# Minibinder design against Picrophilus torridus acylphosphatase

The target is acylphosphatase from Picrophilus torridus.

Target sequence: MYIFHGRVQGIGLRARTYSMAKSLGLSGYIKNRDDGTVEAVFQGDEEKIKRIIEYIKGIAYIEKIDYFDDDVKYNDFQIRY

Starting minibinder: QLVGIILFRFGDVTVRLFPDGRIYAAIETPSGTVYYFRIDPAAYARLKDADTRQAVIDRLLERVRALE

Every structure and binding outcome here comes from computation, and nothing has been measured.

Mutant 1. The binder edits are I6P, V15A and V34T. I6 and V15 have no lasting target contact, while V34, in strand 4, forms backbone hydrogen bonds with target I65 and Y67. Predicted binding is improved over the start, and this mutant becomes the incumbent, the design on which further edits are made. T34 keeps the backbone pairing, and binder G32 now pairs with target I65 too. Threonine suits an exposed strand, and the longer pairing may explain the gain, though no single edit can be credited.

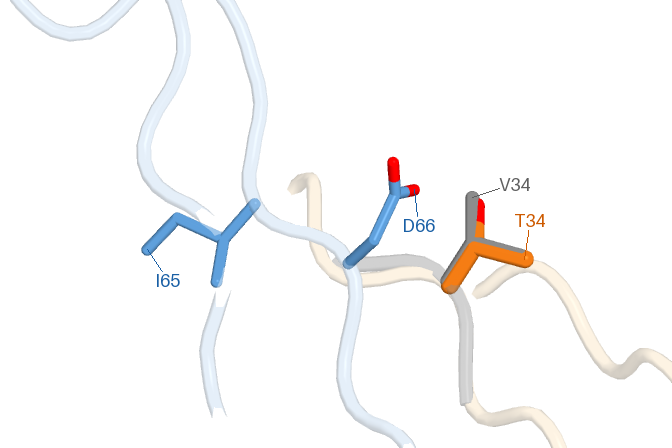
V34T beside target I65 and D66, with the old side chain gray, the new one orange and target residues blue. These views use one predicted model apiece and draw its polar contacts as dashes; the text goes by what most predictions agree on, which may be fewer bonds.

Mutant 2. Q1R, G32Q, T34I and R63Q are tried together. Binder Q1 has no steady partner, G32 and T34 pair with the target strand, and R63, in helix 2, forms a salt bridge with target D69. Predicted affinity decreases sharply, so the incumbent stays. Q32 and I34 preserve the backbone bonds, but Q63 loses target D69 and binder F37 comes away from target Y67. Removing the positive charge opposite D69 is a likely contributor.

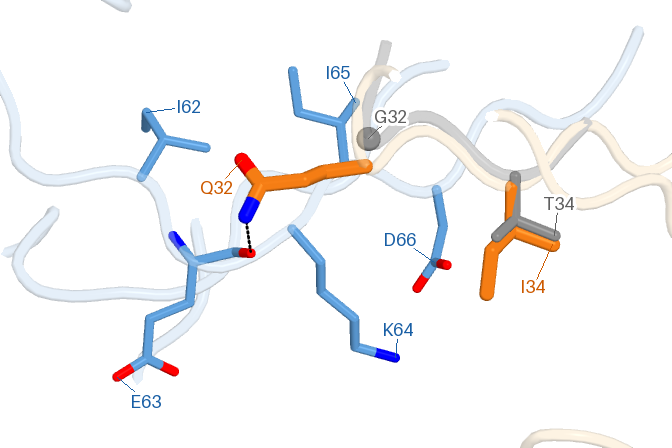
T34I and G32Q alongside target residues I62 to D66.

Mutant 3. The edits are G4S, Y24R, F37L and A66R. Binder G4 makes no regular contact, Y24 in strand 3 rests on target F68, F37 in strand 4 lies against target Y67 and D69, and A66 in helix 2 grazes target E46 and K50. The result is a better predicted binder, and all these edits carry forward. R24 still meets F68, L37 keeps Y67, and R66 forms a salt bridge with E46. Binder R38 gains salt bridges to target D69 and D71, although binder Y36 gives up its packing against Y67 and its backbone bond to D69. Better charge pairing with this acidic surface plausibly outweighs those losses.

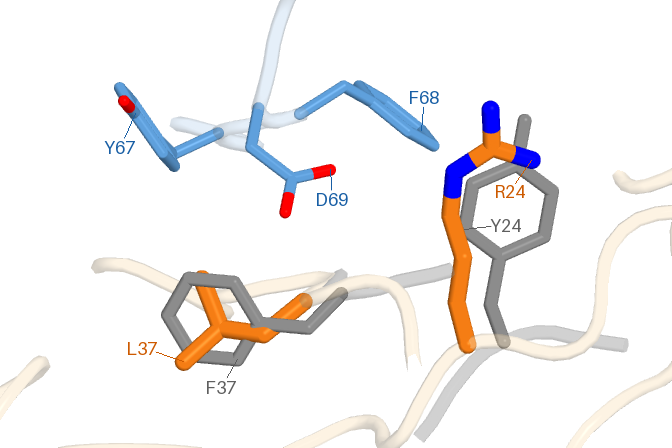
F37L and Y24R with target Y67, F68 and D69.

Mutant 4. This mutant carries F10V, R38N, A43T and R63K. Binder F10 and A43 lack steady contacts. R38, in strand 4, has a backbone hydrogen bond to target D69 and salt bridges to D69 and D71, and R63 also bridges to D69. The combination is predicted to boost binding and becomes the incumbent. N38 loses the salt bridges but stays against D69 with its backbone bond intact, K63 keeps its bridge, and binder Y36 regains its backbone bond to D69. A charge at position 38 thus seems dispensable, and the restored strand pairing may matter more.

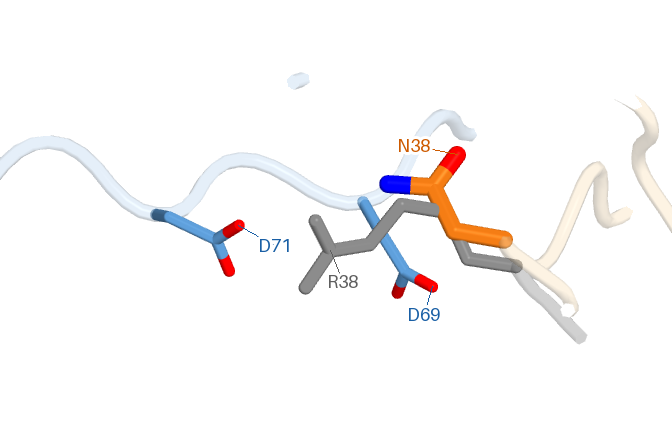
R38N near target D69 and D71.

Mutant 5. T14V, K48R and R59A alter strand 2, helix 1 and helix 2 of the binder, respectively, at positions without lasting target contacts. Predicted binding is essentially unchanged, and the incumbent is kept. The new side chains do not engage the target either, which probably explains the neutral result.

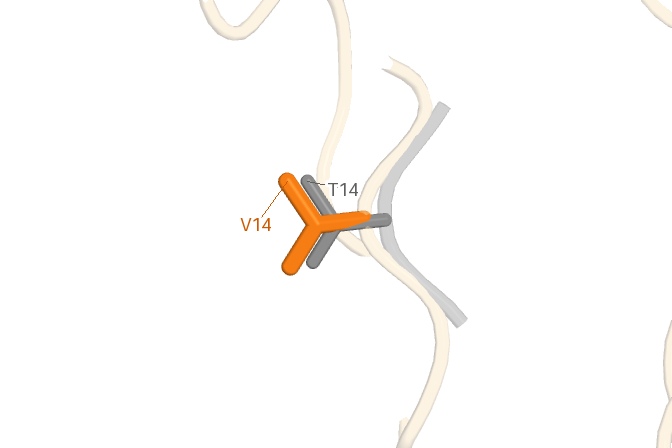
T14V, with no target residue near enough to be drawn.

Mutant 6. The edits are Q1Y, Y35M and E68W. The binder's terminal residues Q1 and E68 only brush target D35 and K50, respectively, while Y35 in strand 4 sits against target Y67. This is a much poorer predicted binder and is dropped. Y1 has no steady partner, M35 still touches Y67, and W68 reaches target Y2, but binder G32 loses its backbone bond to target I65. Shorter strand pairing or the missing aromatic ring at position 35 could be responsible.

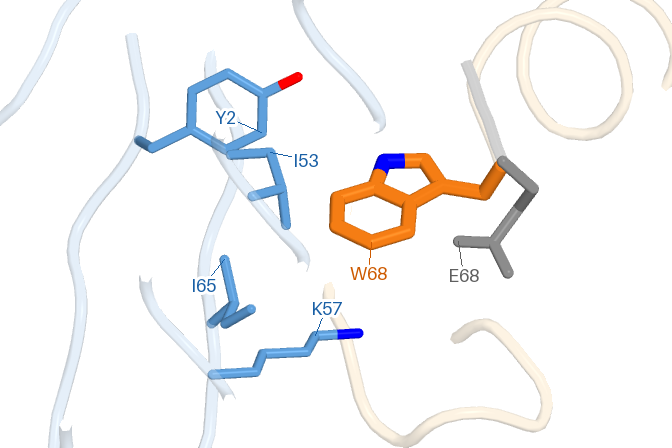
E68W with target Y2, I53, K57 and I65.

Mutant 7. G32E, T34F, Y36I and L37R all fall in binder strand 4. G32, T34 and Y36 pair with the target backbone, the Y36 side chain lies across target D66 and F68, and L37 touches target Y67. Predicted binding is greatly reduced, and the incumbent stands. The mutant cannot be placed reliably on the target, so its contacts are unknown. Replacing so much of the pairing strand may remove the side-chain fit that holds it in register.

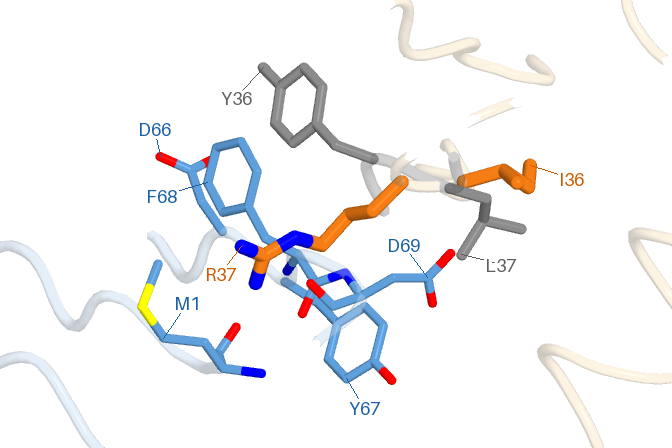
Y36I and L37R laid onto the incumbent's pose, near target M1 and D66 to D69.

Mutant 8. R24V, Y35P and L37R change binder residues that contact the target's aromatic rings: R24 meets F68, and Y35 and L37 meet Y67. The set is predicted to diminish binding severely and is not kept. No dependable bound arrangement emerges. Proline lacks a backbone NH and tends to distort strands, which makes Y35P a reasonable suspect, but the other edits may also cost packing.

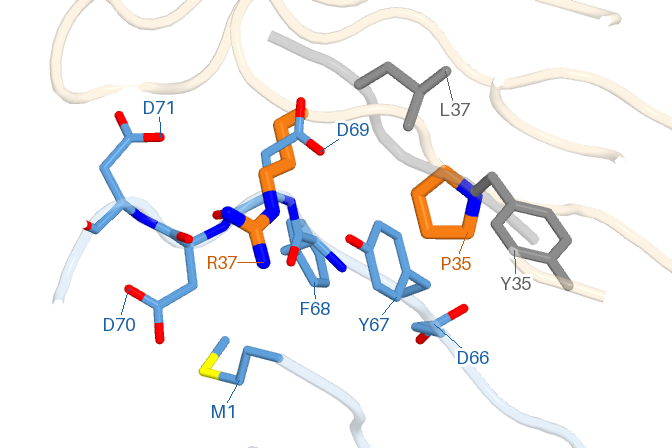
L37R and Y35P superimposed on the incumbent's pose, with target M1 and D66 to D71.

Mutant 9. The edits are T33I, L37F, K63I and L67Y. Binder T33 rests on target I65, L37 and the helix 2 residue L67 rest on target Y67, and K63 bridges to target D69. Predicted affinity decreases steeply, leaving the incumbent in place. I33 keeps I65, F37 shifts to D69, and the binder's new Y67 both touches and hydrogen-bonds to target Y67. Binder N38 adds a hydrogen bond to D69, but I63 has no steady contact. As in mutant 2, the lost salt bridge is a likely cost, and the added hydrogen bonds apparently do not compensate.

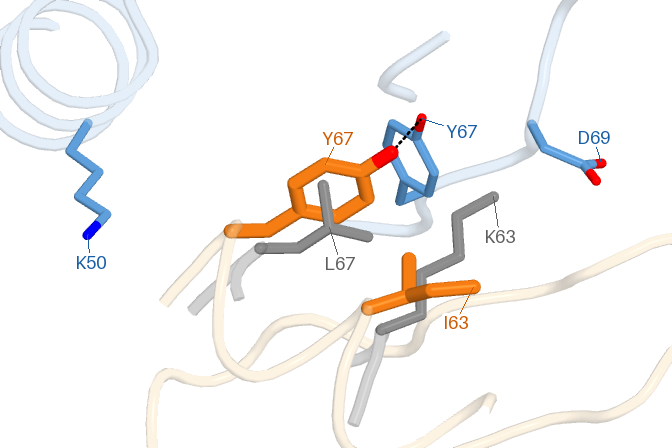
Binder edits L67Y and K63I with target K50, Y67 and D69.

Mutant 10. T33W, Y36F and L37R are combined. In the incumbent, T33 contacts target I65, Y36 covers target D66 and F68 while pairing with the target backbone, and L37 contacts target Y67. Predicted binding is strongly reduced, and the edits are discarded. W33 extends to target Y2 and I53 as well as I65, F36 keeps the contacts of Y36, and R37 trades Y67 for a salt bridge with target D69. These contacts do not readily explain so large a drop, though the bulk of W33 or the loss of leucine against Y67 may contribute.

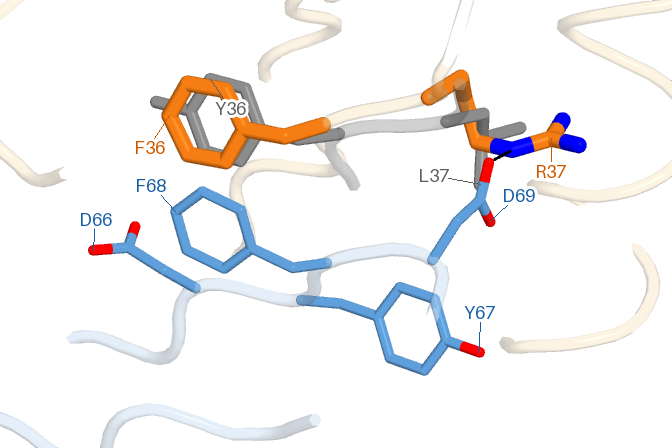
Y36F and L37R beside target D66, Y67, F68 and D69.

Mutant 11. This mutant has A15P, T34E, L37F and R66A. Binder A15 has no regular partner, T34 pairs with target I65 and Y67, L37 touches Y67, and R66 bridges to target E46. It is a poorer predicted binder than the incumbent, which is retained. E34 keeps the backbone bonds but puts a negative charge near target D66, F37 moves to target D69, and A66 only skims target E46 and K50. Binder N38 swaps packing for a hydrogen bond at D69, and binder K63 loses its salt bridge. Repulsion and lost charge pairs probably act together.

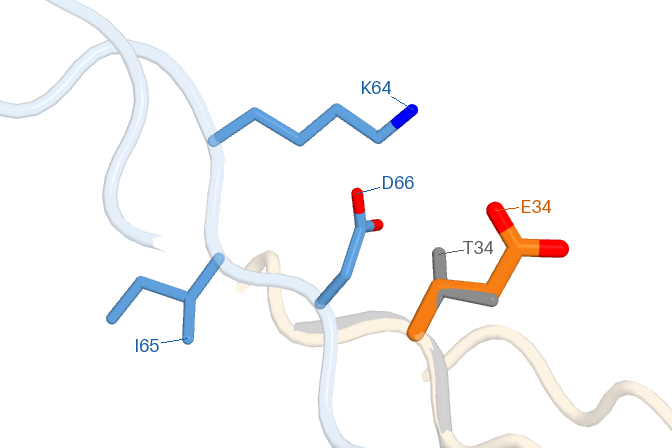
T34E with target K64, I65 and D66.

Mutant 12. The edits are R24V, G32E and Y36N. Binder R24 and Y36 both lie against target F68, Y36 also covers target D66, and G32 pairs with target I65. Predicted affinity decreases, so nothing carries forward. E32 and N36 maintain the strand pairing, and N36 still touches F68 and adds a hydrogen bond to the backbone of target Y67. However, V24 no longer reaches the target, and the packing against D66 is gone. The shorter side chains likely cover this patch less well.

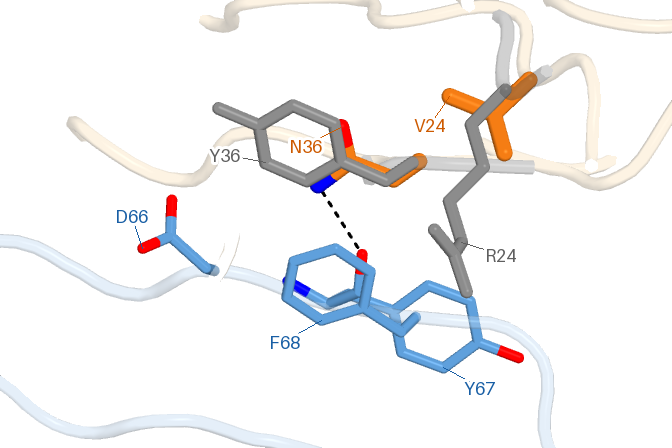
Y36N and R24V near target D66, Y67 and F68.

Mutant 13. G32Y, T34A and Y36F replace the binder residues whose backbones pair with target I65, Y67 and D69, with Y36 also resting on target D66 and F68. Together they are predicted to diminish binding greatly, and the incumbent stays. The modelled placement is too uncertain to yield contacts. Alanine favors strands less than threonine does, and tyrosine adds bulk at position 32. Y36F also appears in mutant 10, but neither mutant isolates the role of the hydroxyl.

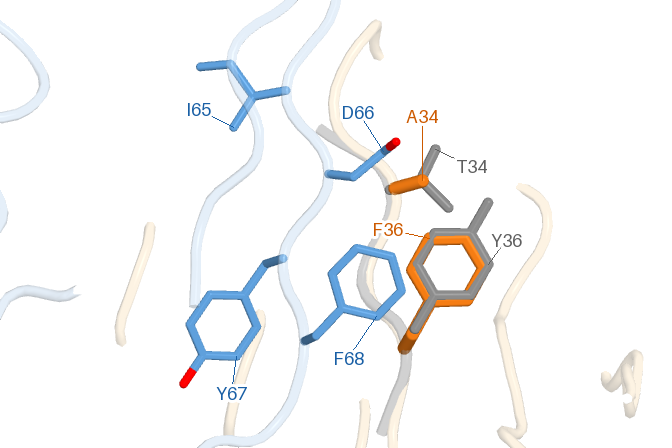
Y36F and T34A with target I65 to F68.

Mutant 14. The edits are F18E, T34E, L67F and E68L. Binder F18, in strand 2, contacts target F68, T34 pairs with the target strand, L67 contacts target Y67, and E68 grazes target K50. A far poorer predicted binder results, and it is set aside. There is no trustworthy model of this complex to inspect. Plausibly, F18E puts a charge where F68 had a nonpolar neighbor, while T34E again brings an acid close to target D66.

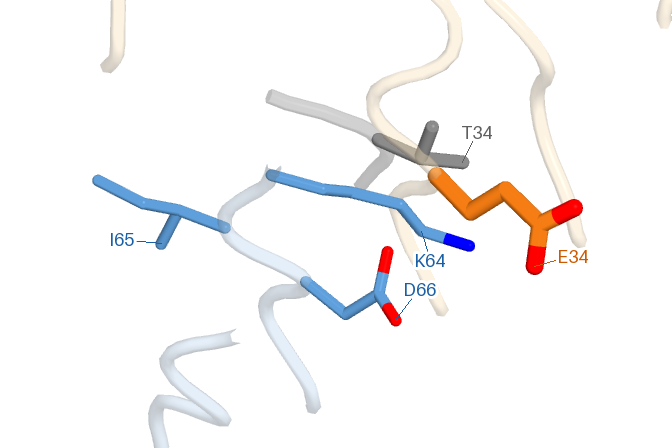
T34E next to target K64, I65 and D66.

Mutant 15. Y35L, Y36V, L37Q and R66K are tried together. Binder Y35 and L37 lie against target Y67, Y36 spans target D66 and F68, and R66 bridges to target E46. Predicted binding is reduced by a wide margin, and the incumbent is kept. The prediction does not settle on a reliable binding position. Since R66K preserves the charge, the loss of aromatic and nonpolar surface along strand 4 seems the likelier cause.

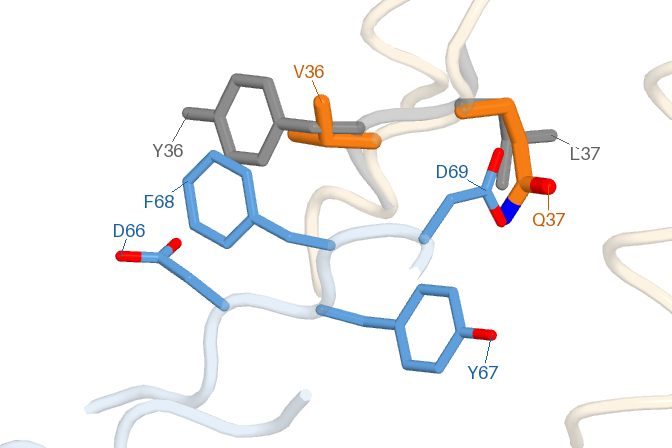
Y36V and L37Q placed on the incumbent's pose, with target D66 to D69.

Mutant 16. The edits are R24Y, E28D and T33V. Binder R24 touches target F68, E28 in strand 3 has no steady contact, and T33 touches target I65. Predicted affinity decreases, and the edits are not adopted. Y24 and V33 keep the same partners, while packing against target D69 passes from binder N38 to L37. These small shifts do not clearly explain the result. Losing a positive charge near an acidic surface would fit mutants 3, 8 and 12, but position 24 is never edited alone.

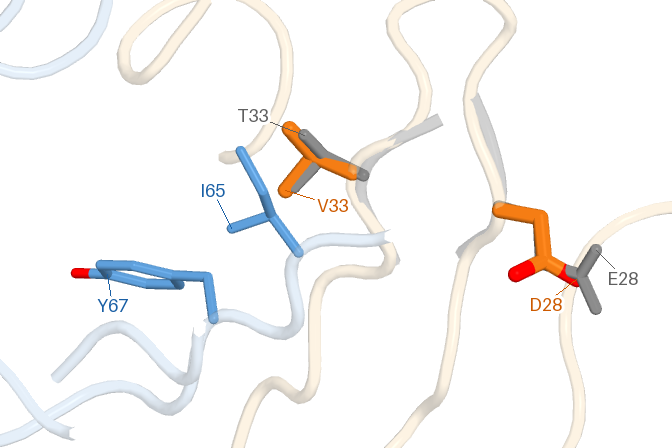
T33V and E28D with target I65 and Y67.

The best design overall is mutant 4, a far better predicted binder than the start, with a confidently modelled interface. It accumulates the edits of mutants 1, 3 and 4: G4S, I6P, F10V, V15A, Y24R, V34T, F37L, R38N, A43T, R63K and A66R.

Final sequence: QLVSIPLFRVGDVTARLFPDGRIRAAIETPSGTTYYLNIDPATYARLKDADTRQAVIDRLLEKVRRLE

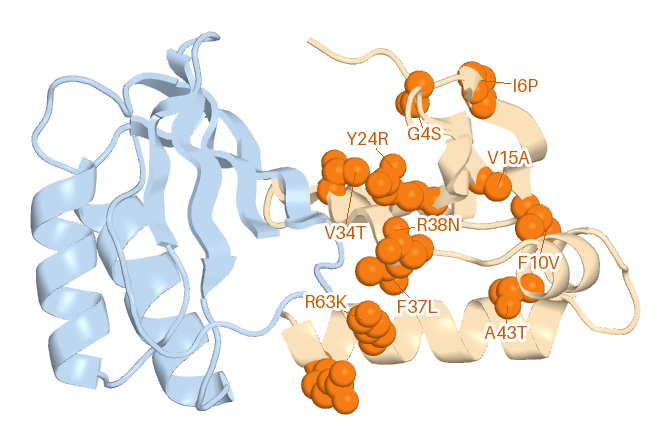
The whole final complex, with the target pale blue, the binder pale orange and side chains that differ from the start as orange spheres.

Against this target, the predictions favor a binder strand that pairs, through the backbones of positions 32, 34 and 36, with target I65, Y67 and D69. The preferred strand has glycine at 32, threonine at 33 and 34, and tyrosine at 36, and neutral asparagine suffices at 38. Around it, binder Y35, L37 and L67 offer aromatic and aliphatic surface to target Y67, while binder F18, Y36 and the long R24 side chain cover target F68. Helix 2 supplies positive charge, with lysine or arginine at 63 for target D69 and arginine at 66 for target E46.

The predictions disfavor uncharged residues at binder position 63, acids at 18 or 34, proline within the pairing strand, smaller replacements for Y35 and Y36, bulky residues at 32 or 33, and polar or aromatic replacements for L37. Added contacts alone do not guarantee better predicted binding. Because every mutant combines several edits, each of these single-position preferences remains an inference.